Side-chain changes in a nanobody against a Veillonella phage repressor

The target is a phage repressor protein from Veillonella, possibly a single domain of it: MDVQALKAKILSCGYNIVEFSDRVGIDRSTFYRRLDKDGNNFTIEEALRIKAVLSLTDSEAYSIFLSK

The starting nanobody is: QVQLQESGGGLVQAGGSLRLSCAASGHTLSIVVTGWFRQAPGKEREFVGAILSFSGRTSYADSVKDRFTISRDNAKNTVYLEMNNLKPEDTAVYYCAAEKGGRGSDSDPSSYAYWGQGTQVTVSS

Modelled complex:
């Protein structure tokens, strides 16, 4: 997945990482660990929560989570 | 494409308790915050409290935070507002609302895209 695009979208929506992890219901240290591993360990449920909180379109979610 | 319906309103004596329900249907997985608001006649809509869908963290207006509790039953897609030690000044139409995606203030009604029809709560002295 595209970790830099995810981080950029989080910040552009006005979140810091602590606020964002709370809204998606992912423990803060777990969220940082997911990002540090190139985002490959996000579950499908976690990705759907991220899509909801960021109001990602299907195209944006594909670009972030399912592209090389 | 979210529909919200409040229920549980009614007449209650001061000091009494009442539980409101907010049942959600449609694309409920897209709801990231559910808020409760109230409006008394001739007043602006007032924030009561909110619950985050995924963490379950709650927040409350100062005027209600020791008396009101928000909870959620995920299996029923329902959010509750439990109101205890009710006062005549709690008399209002109570609304539930669901937040649009993106970041907004949880206490600002303009941050919410979906609204229920409201349920009347009347607290007699």
């Amino acid at each position: 997945m595209d970790v830099q695009a995810l981080k950029a979208k989080i910040l552009s929506c006005g979140y810091n990482i602590v606020e964002f992890s709370d809204r998606v219901g992912i423990d803060r240290s777990t969220f940082y660990r997911r990002l540090d591993k190139d985002g490959n360990n996000f579950t499908i449920e976690e990705a759907l929560r991220i899509k909801a909180v960021l109001s990602l379109t299907d195209s944006e979610a594909y670009s972030i989570f399912l592209s090389k | 494409q979210v529909q919200l319906q409040e229920s549980g309103g009614g007449l209650v004596q001061a000091g009494g308790s009442l539980r409101l329900s907010c049942a959600a249907s449609g694309h409920t997985l897209s709801i990231v915050v559910t808020g409760w608001f109230r409006q008394a006649p001739g007043k602006e809509r007032e924030f009561v409290g909110a619950i985050l869908s995924f963490s379950g963290r709650t927040s409350y207006a100062d005027s209600v935070k020791d008396r009101f509790t928000i909870s959620r039953d995920n299996a029923k897609n329902t959010v509750y507002l439990e109101m205890n030690n009710l006062k005549p000044e709690d008399t209002a139409v109570y609304y539930c609302a669901a937040e649009k995606g993106g970041r907004g203030s949880d206490s600002d009604p303009s941050s919410y895209a979906y609204w229920g029809q409201g349920t009347q709560v009347t607290v007699s002295s």

The site comprises the target's Cys13, Asp22, Arg23, Val24, Arg49, Ala52, Val53 and Leu54 in helices, and Tyr15, Gly25 and Ser55 in loops. Numbering is sequential along each chain, not by an antibody scheme. All structures and outcomes here are computed, and none is measured. Each variant is compared with the parent sequence, the best design up to that point.

The first variant has glutamate in place of the binder's Asp106, which forms a salt bridge from CDR3 to target Arg23. The change is predicted to be neutral, and the parent stays. Glu106 only grazes Arg23, but a new hydrogen bond to it from the binder's Gly104 backbone may compensate.

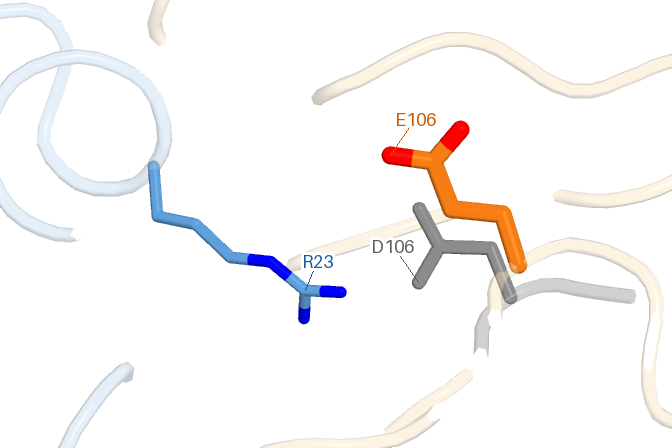
Glutamate in place of Asp106 near Arg23, with the old side chain gray, the new one orange and target residues blue. Here and below, any dashes link polar atoms that lie close in one sampled model; the text follows the consensus of the predictions, so the two can differ.

Next, glutamine replaces both Val32, a CDR1 residue resting against target Ala52 and Val53, and Glu99, a CDR3 residue ion-paired with target Arg23. Predicted binding is weaker, and the pair is dropped. No reliable pose emerges. A polar amide may suit the nonpolar patch poorly, but the two effects cannot be separated.

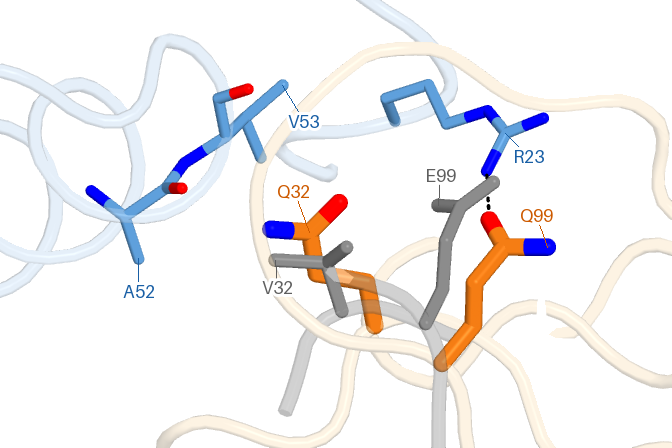
Glutamine in place of Val32 and Glu99, with target Arg23, Ala52 and Val53.

Another variant puts serine in place of Gly101 and leucine in place of Arg103, both in CDR3. The glycine backbone hydrogen-bonds to target Ser55, while the arginine lies against target Gly14 and Tyr15 and pairs with Glu19. Together they are predicted to be harmful and are discarded. The complex is too uncertain to show why.

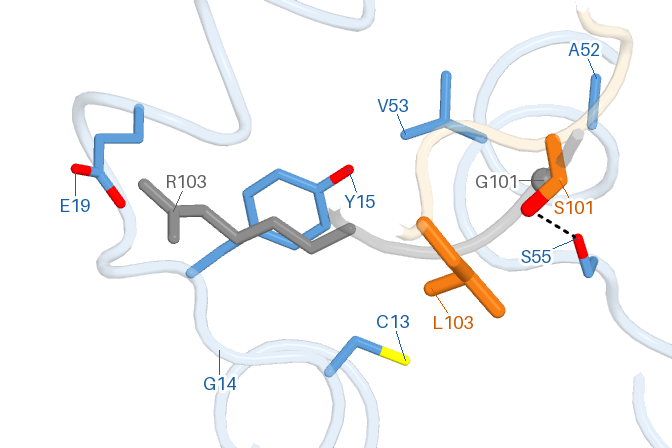
Serine in place of Gly101 and leucine in place of Arg103, with target Tyr15, Glu19 and Ser55.

The binder's own Ser55, in CDR2, hydrogen-bonds to the side chain and backbone of target Asp22. Threonine takes its place, and alanine replaces Glu99, the partner of target Arg23. Predicted binding weakens, so the parent stands. Thr55 merely brushes Asp22 and Gly25, Ala99 makes no lasting contact, and the binder's Phe54 shifts from Arg23 toward Ala52. Threonine's extra methyl may disturb the hydrogen-bond geometry, though it is not tested alone.

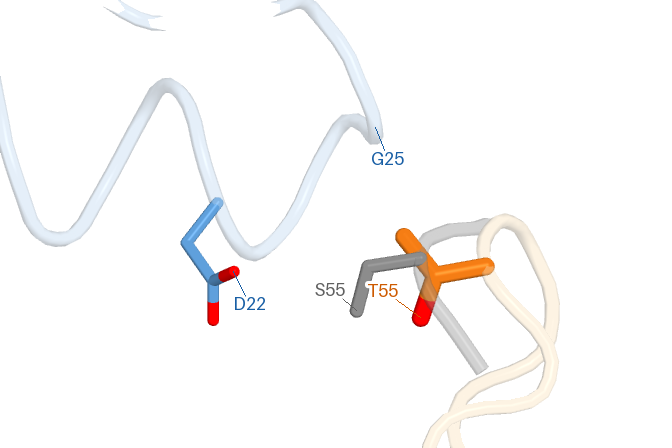
Threonine in place of the binder's Ser55, with target Asp22 and Gly25.

Aspartate is then tried in place of Val33, a CDR1 residue at the fringe of target Arg23. This is predicted to be strongly deleterious and is rejected. No dependable pose remains. Despite the nearby arginine, a charge may be costly here because this position usually lies close against the nanobody's own loops.

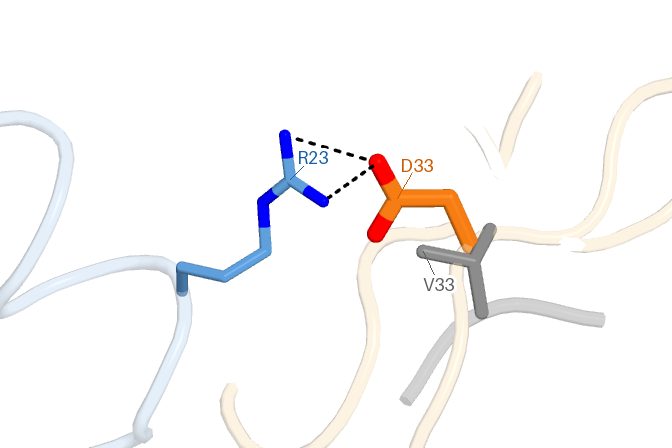
Aspartate in place of Val33, with target Arg23.

In CDR2, tryptophan replaces Phe54, which nestles among target Arg23, Val24, Arg49 and Val53, and asparagine replaces Arg57, which forms a salt bridge with target Asp22. Predicted binding is about the same, and the parent is retained. Trp54 keeps that packing except with Arg23, and Asn57 hydrogen-bonds to Asp22. The patch appears to accept a larger ring.

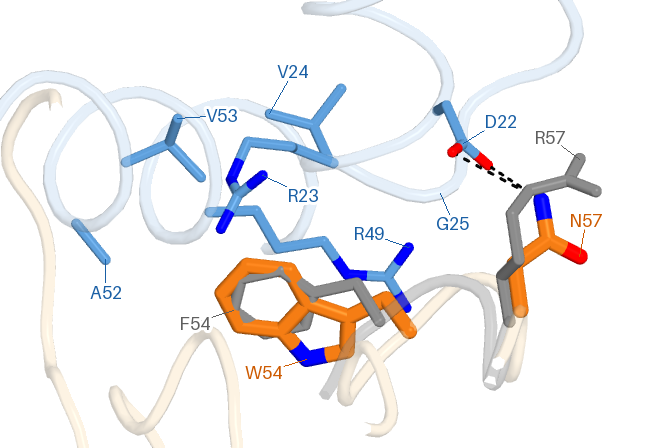
Tryptophan in place of Phe54 and asparagine in place of Arg57, with target Asp22, Val24, Arg49 and Val53.

Valine in place of Arg103 alters the binder residue that meets target Gly14, Tyr15 and Glu19. It is predicted to be harmless but brings no gain and is not adopted. Val103 settles against target Cys13, suggesting that nonpolar contact can stand in for the salt bridge.

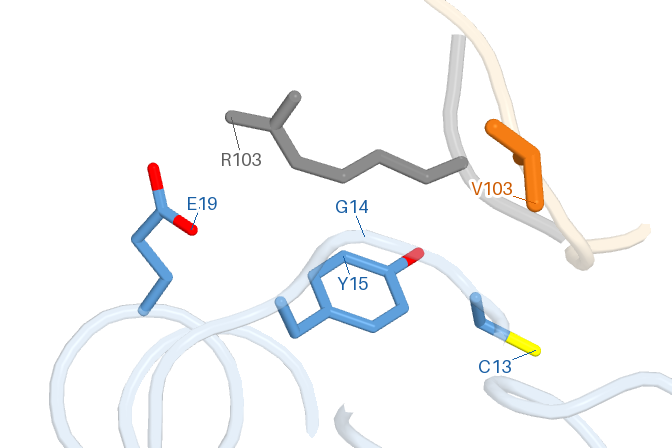
Valine in place of Arg103, with target Cys13, Tyr15 and Glu19.

Tyrosine now replaces Phe54, on the patch around target Val24 and Val53, while isoleucine replaces Gly102, whose backbone hydrogen-bonds to that of target Val53. The combination is predicted to be deleterious and is set aside. With no trustworthy pose, either a poorly accommodated hydroxyl or a constrained CDR3 backbone could be responsible.

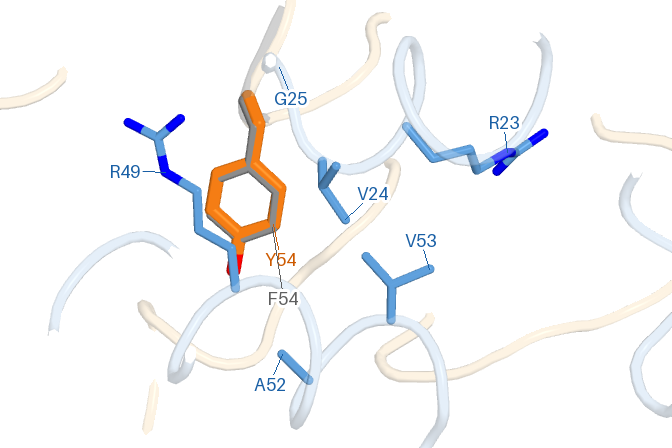
Tyrosine in place of Phe54, with target Arg23, Val24, Arg49 and Val53.

Serine is tried in place of Arg57, the binder's salt-bridge partner for target Asp22. Predicted binding is stronger, and this becomes the parent sequence. Ser57 hydrogen-bonds to Asp22, and the binder's Arg103 now reaches target Cys13. A short donor may serve this carboxylate at less cost than a long, flexible arginine.

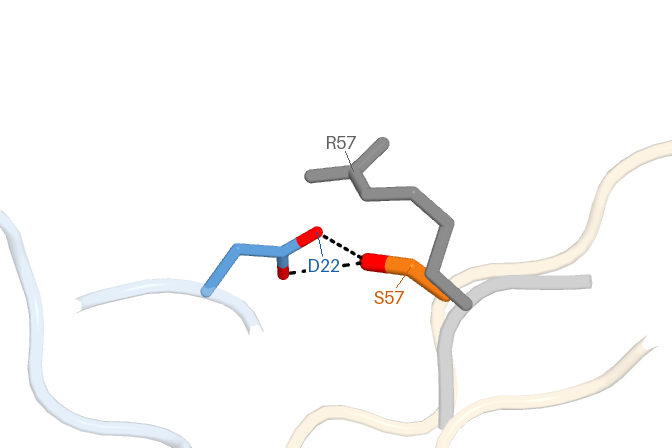
Serine in place of Arg57, with target Asp22.

The following variant has tryptophan in place of Asp106, still paired with target Arg23. It is predicted to be harmful and is not kept. Trp106 hardly meets Arg23. The binder's Gly104 backbone bonds to Arg23, and its Arg103 leaves Cys13 and bonds to the Gly14 backbone. Since glutamate also loses the bridge, without penalty, bulk or loss of negative charge is the likelier cause.

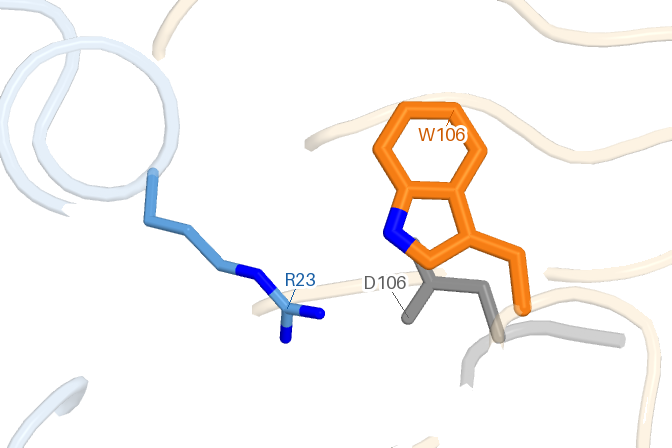
Tryptophan in place of Asp106, with target Arg23.

Alanine in place of Val33, which skims target Arg23, comes with aspartate in place of Ser105, a CDR3 residue with no persistent target contact. The pair is predicted to be beneficial and enters the parent sequence. Neither position gains a contact, although the binder's Gly101 again shows its backbone hydrogen bond to target Ser55. The effect may be indirect, through loop shape, and cannot be assigned to either change.

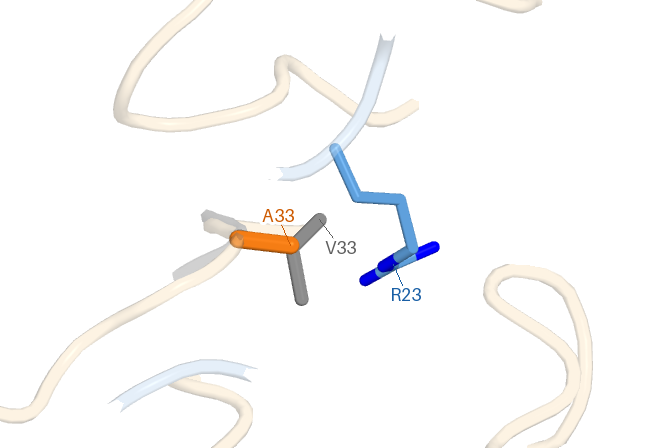
Alanine in place of Val33, with target Arg23.

Alanine next replaces Gly101, whose backbone bonds to target Ser55. Predicted binding is much weaker, and glycine stays. Ala101 presses against that serine without the hydrogen bond. The loop probably needs glycine's small size or backbone freedom here, which would also fit the earlier serine variant.

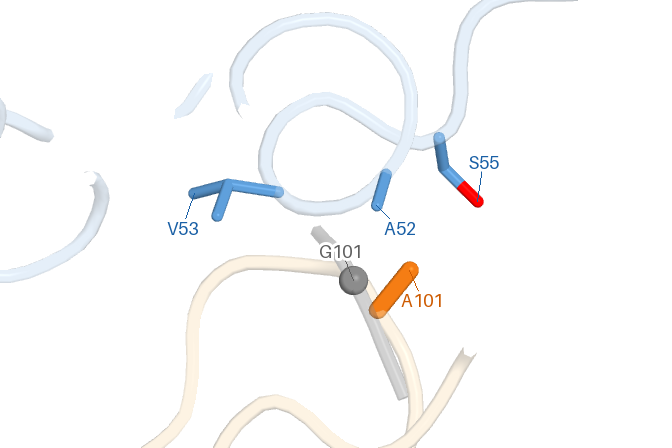
Alanine in place of Gly101, with target Ala52, Val53 and Ser55.

Arginine then replaces Glu99, the partner of target Arg23, and proline replaces Arg103, which lies against target Cys13 and Gly14. Together they are predicted to be helpful, and both are carried forward. Pro103 rests on Cys13, Arg99 sits near the like-charged Arg23, and the binder's Gly101 loses its hydrogen bond. These contacts do not explain the gain. Proline may steady the loop, but neither change is isolated.

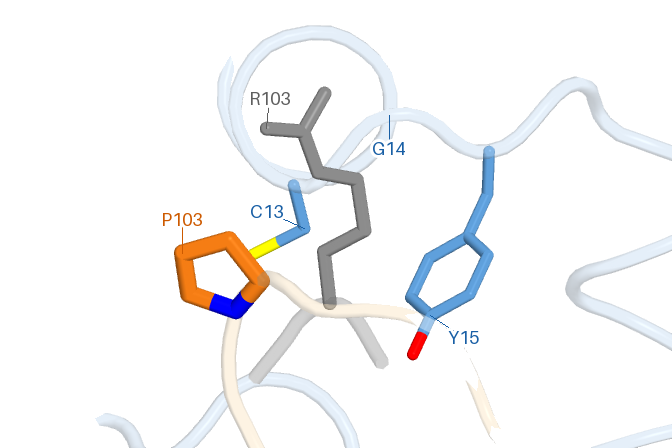
Proline in place of Arg103, with target Cys13, Gly14 and Tyr15.

Back in CDR2, glycine replaces Leu52, which leans on target Asp22 and Arg23, and asparagine replaces Ser57, a hydrogen-bond donor to Asp22. Predicted binding is far weaker, and both are abandoned. Asn57 keeps the bond, but Gly52 scarcely reaches Arg23 and the binder's Ser55 loses its hold on Asp22. As asparagine is tolerated in an earlier variant, the missing leucine is the likelier cause, perhaps because it braces the loop.

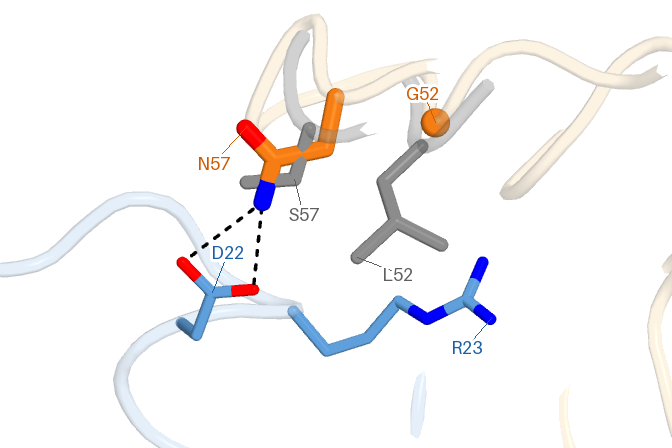
Glycine in place of Leu52 and asparagine in place of Ser57, with target Asp22 and Arg23.

Asparagine in place of Gly101, now only lightly touching target Ala52, Val53 and Ser55, is combined with valine in place of Pro103, which sits on target Cys13. This is predicted to be deleterious, leaving the parent unchanged. Asn101 lies against target Ser55, and Val103 only grazes Cys13, Tyr15 and Val53. The result fits a need for glycine at 101, though losing proline may contribute.

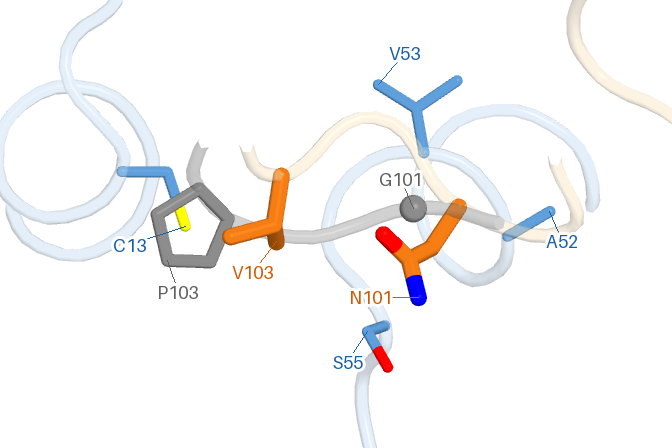
Asparagine in place of Gly101 and valine in place of Pro103, with target Cys13, Val53 and Ser55.

Glutamine replaces Leu52, the binder's contact with target Asp22 and Arg23, while phenylalanine replaces the binder's Ser55, hydrogen-bonded to Asp22. The changes are predicted to be very harmful and are rejected. No credible pose is found. Phenylalanine cannot supply serine's hydroxyl and glutamine makes a nonpolar contact polar, so either could unseat CDR2.

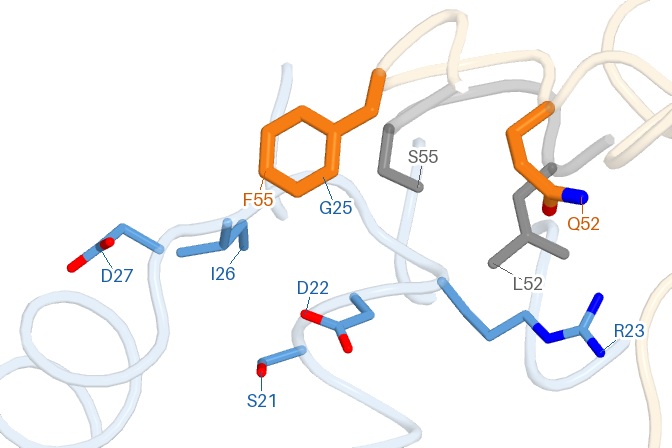
Glutamine in place of Leu52 and phenylalanine in place of the binder's Ser55, with target Asp22, Arg23 and Gly25.

Leucine replaces Gly102, whose backbone bonds to target Tyr15 and Val53, and alanine replaces Gly104, at the edge of target Cys13. Predicted binding is weaker, and the parent holds. Leu102 contacts target Cys13, Tyr15, Leu54 and Ser55, with a backbone bond to the serine, and Ala104 meets Tyr15. However, glycine's hydrogen bonds vanish, as does the packing of the binder's Leu52 on Asp22 and Pro103 on Cys13. The added bulk seems to displace more useful contacts.

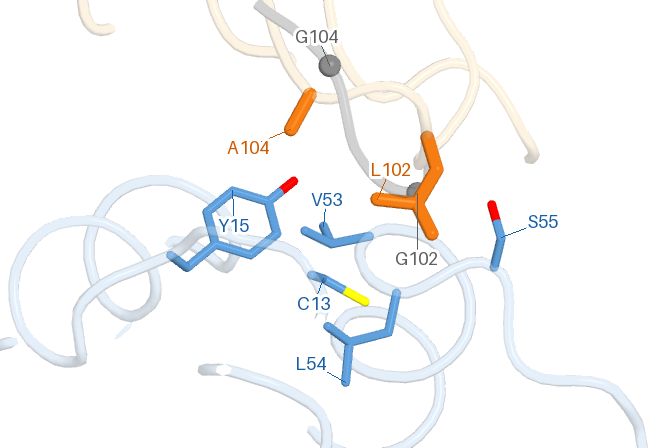
Leucine in place of Gly102 and alanine in place of Gly104, with target Cys13, Tyr15, Val53, Leu54 and Ser55.

The best design carries Ala33, Ser57, Arg99, Pro103 and Asp105. Its predicted binding is far stronger than the starting nanobody's, with moderate confidence in the modelled interface. Its sequence is: QVQLQESGGGLVQAGGSLRLSCAASGHTLSIVATGWFRQAPGKEREFVGAILSFSGSTSYADSVKDRFTISRDNAKNTVYLEMNNLKPEDTAVYYCAARKGGPGDDSDPSSYAYWGQGTQVTVSS

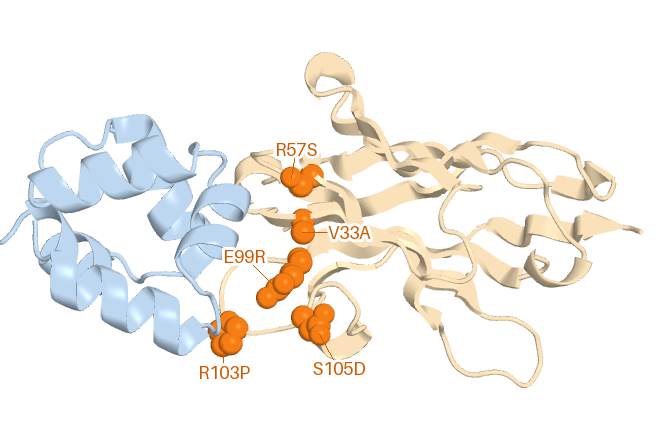
The whole final complex, with the target pale blue, the binder pale orange and side chains that differ from the start as orange spheres.

For this target, the predictions favor small hydrogen-bond donors around its Asp22, namely serines at binder positions 55 and 57, with Leu52 packed alongside. The patch around target Val24, Arg49, Ala52 and Val53 suits an aromatic ring at 54 and the nonpolar Val32. In CDR3 they favor glycine at 101 and 102, the latter bonding through its backbone to target Tyr15 and Val53, a compact residue such as proline at 103 against target Cys13, and an acid at 106 near target Arg23. The starting salt bridges from binder positions 57, 99 and 103 appear dispensable.

The clearest things to avoid are aspartate at binder position 33, even a small side chain at 101, and tryptophan at 106. Replacing the binder's Val32, Leu52, Ser55 or Gly102 is also disfavored, though that evidence comes only from paired changes.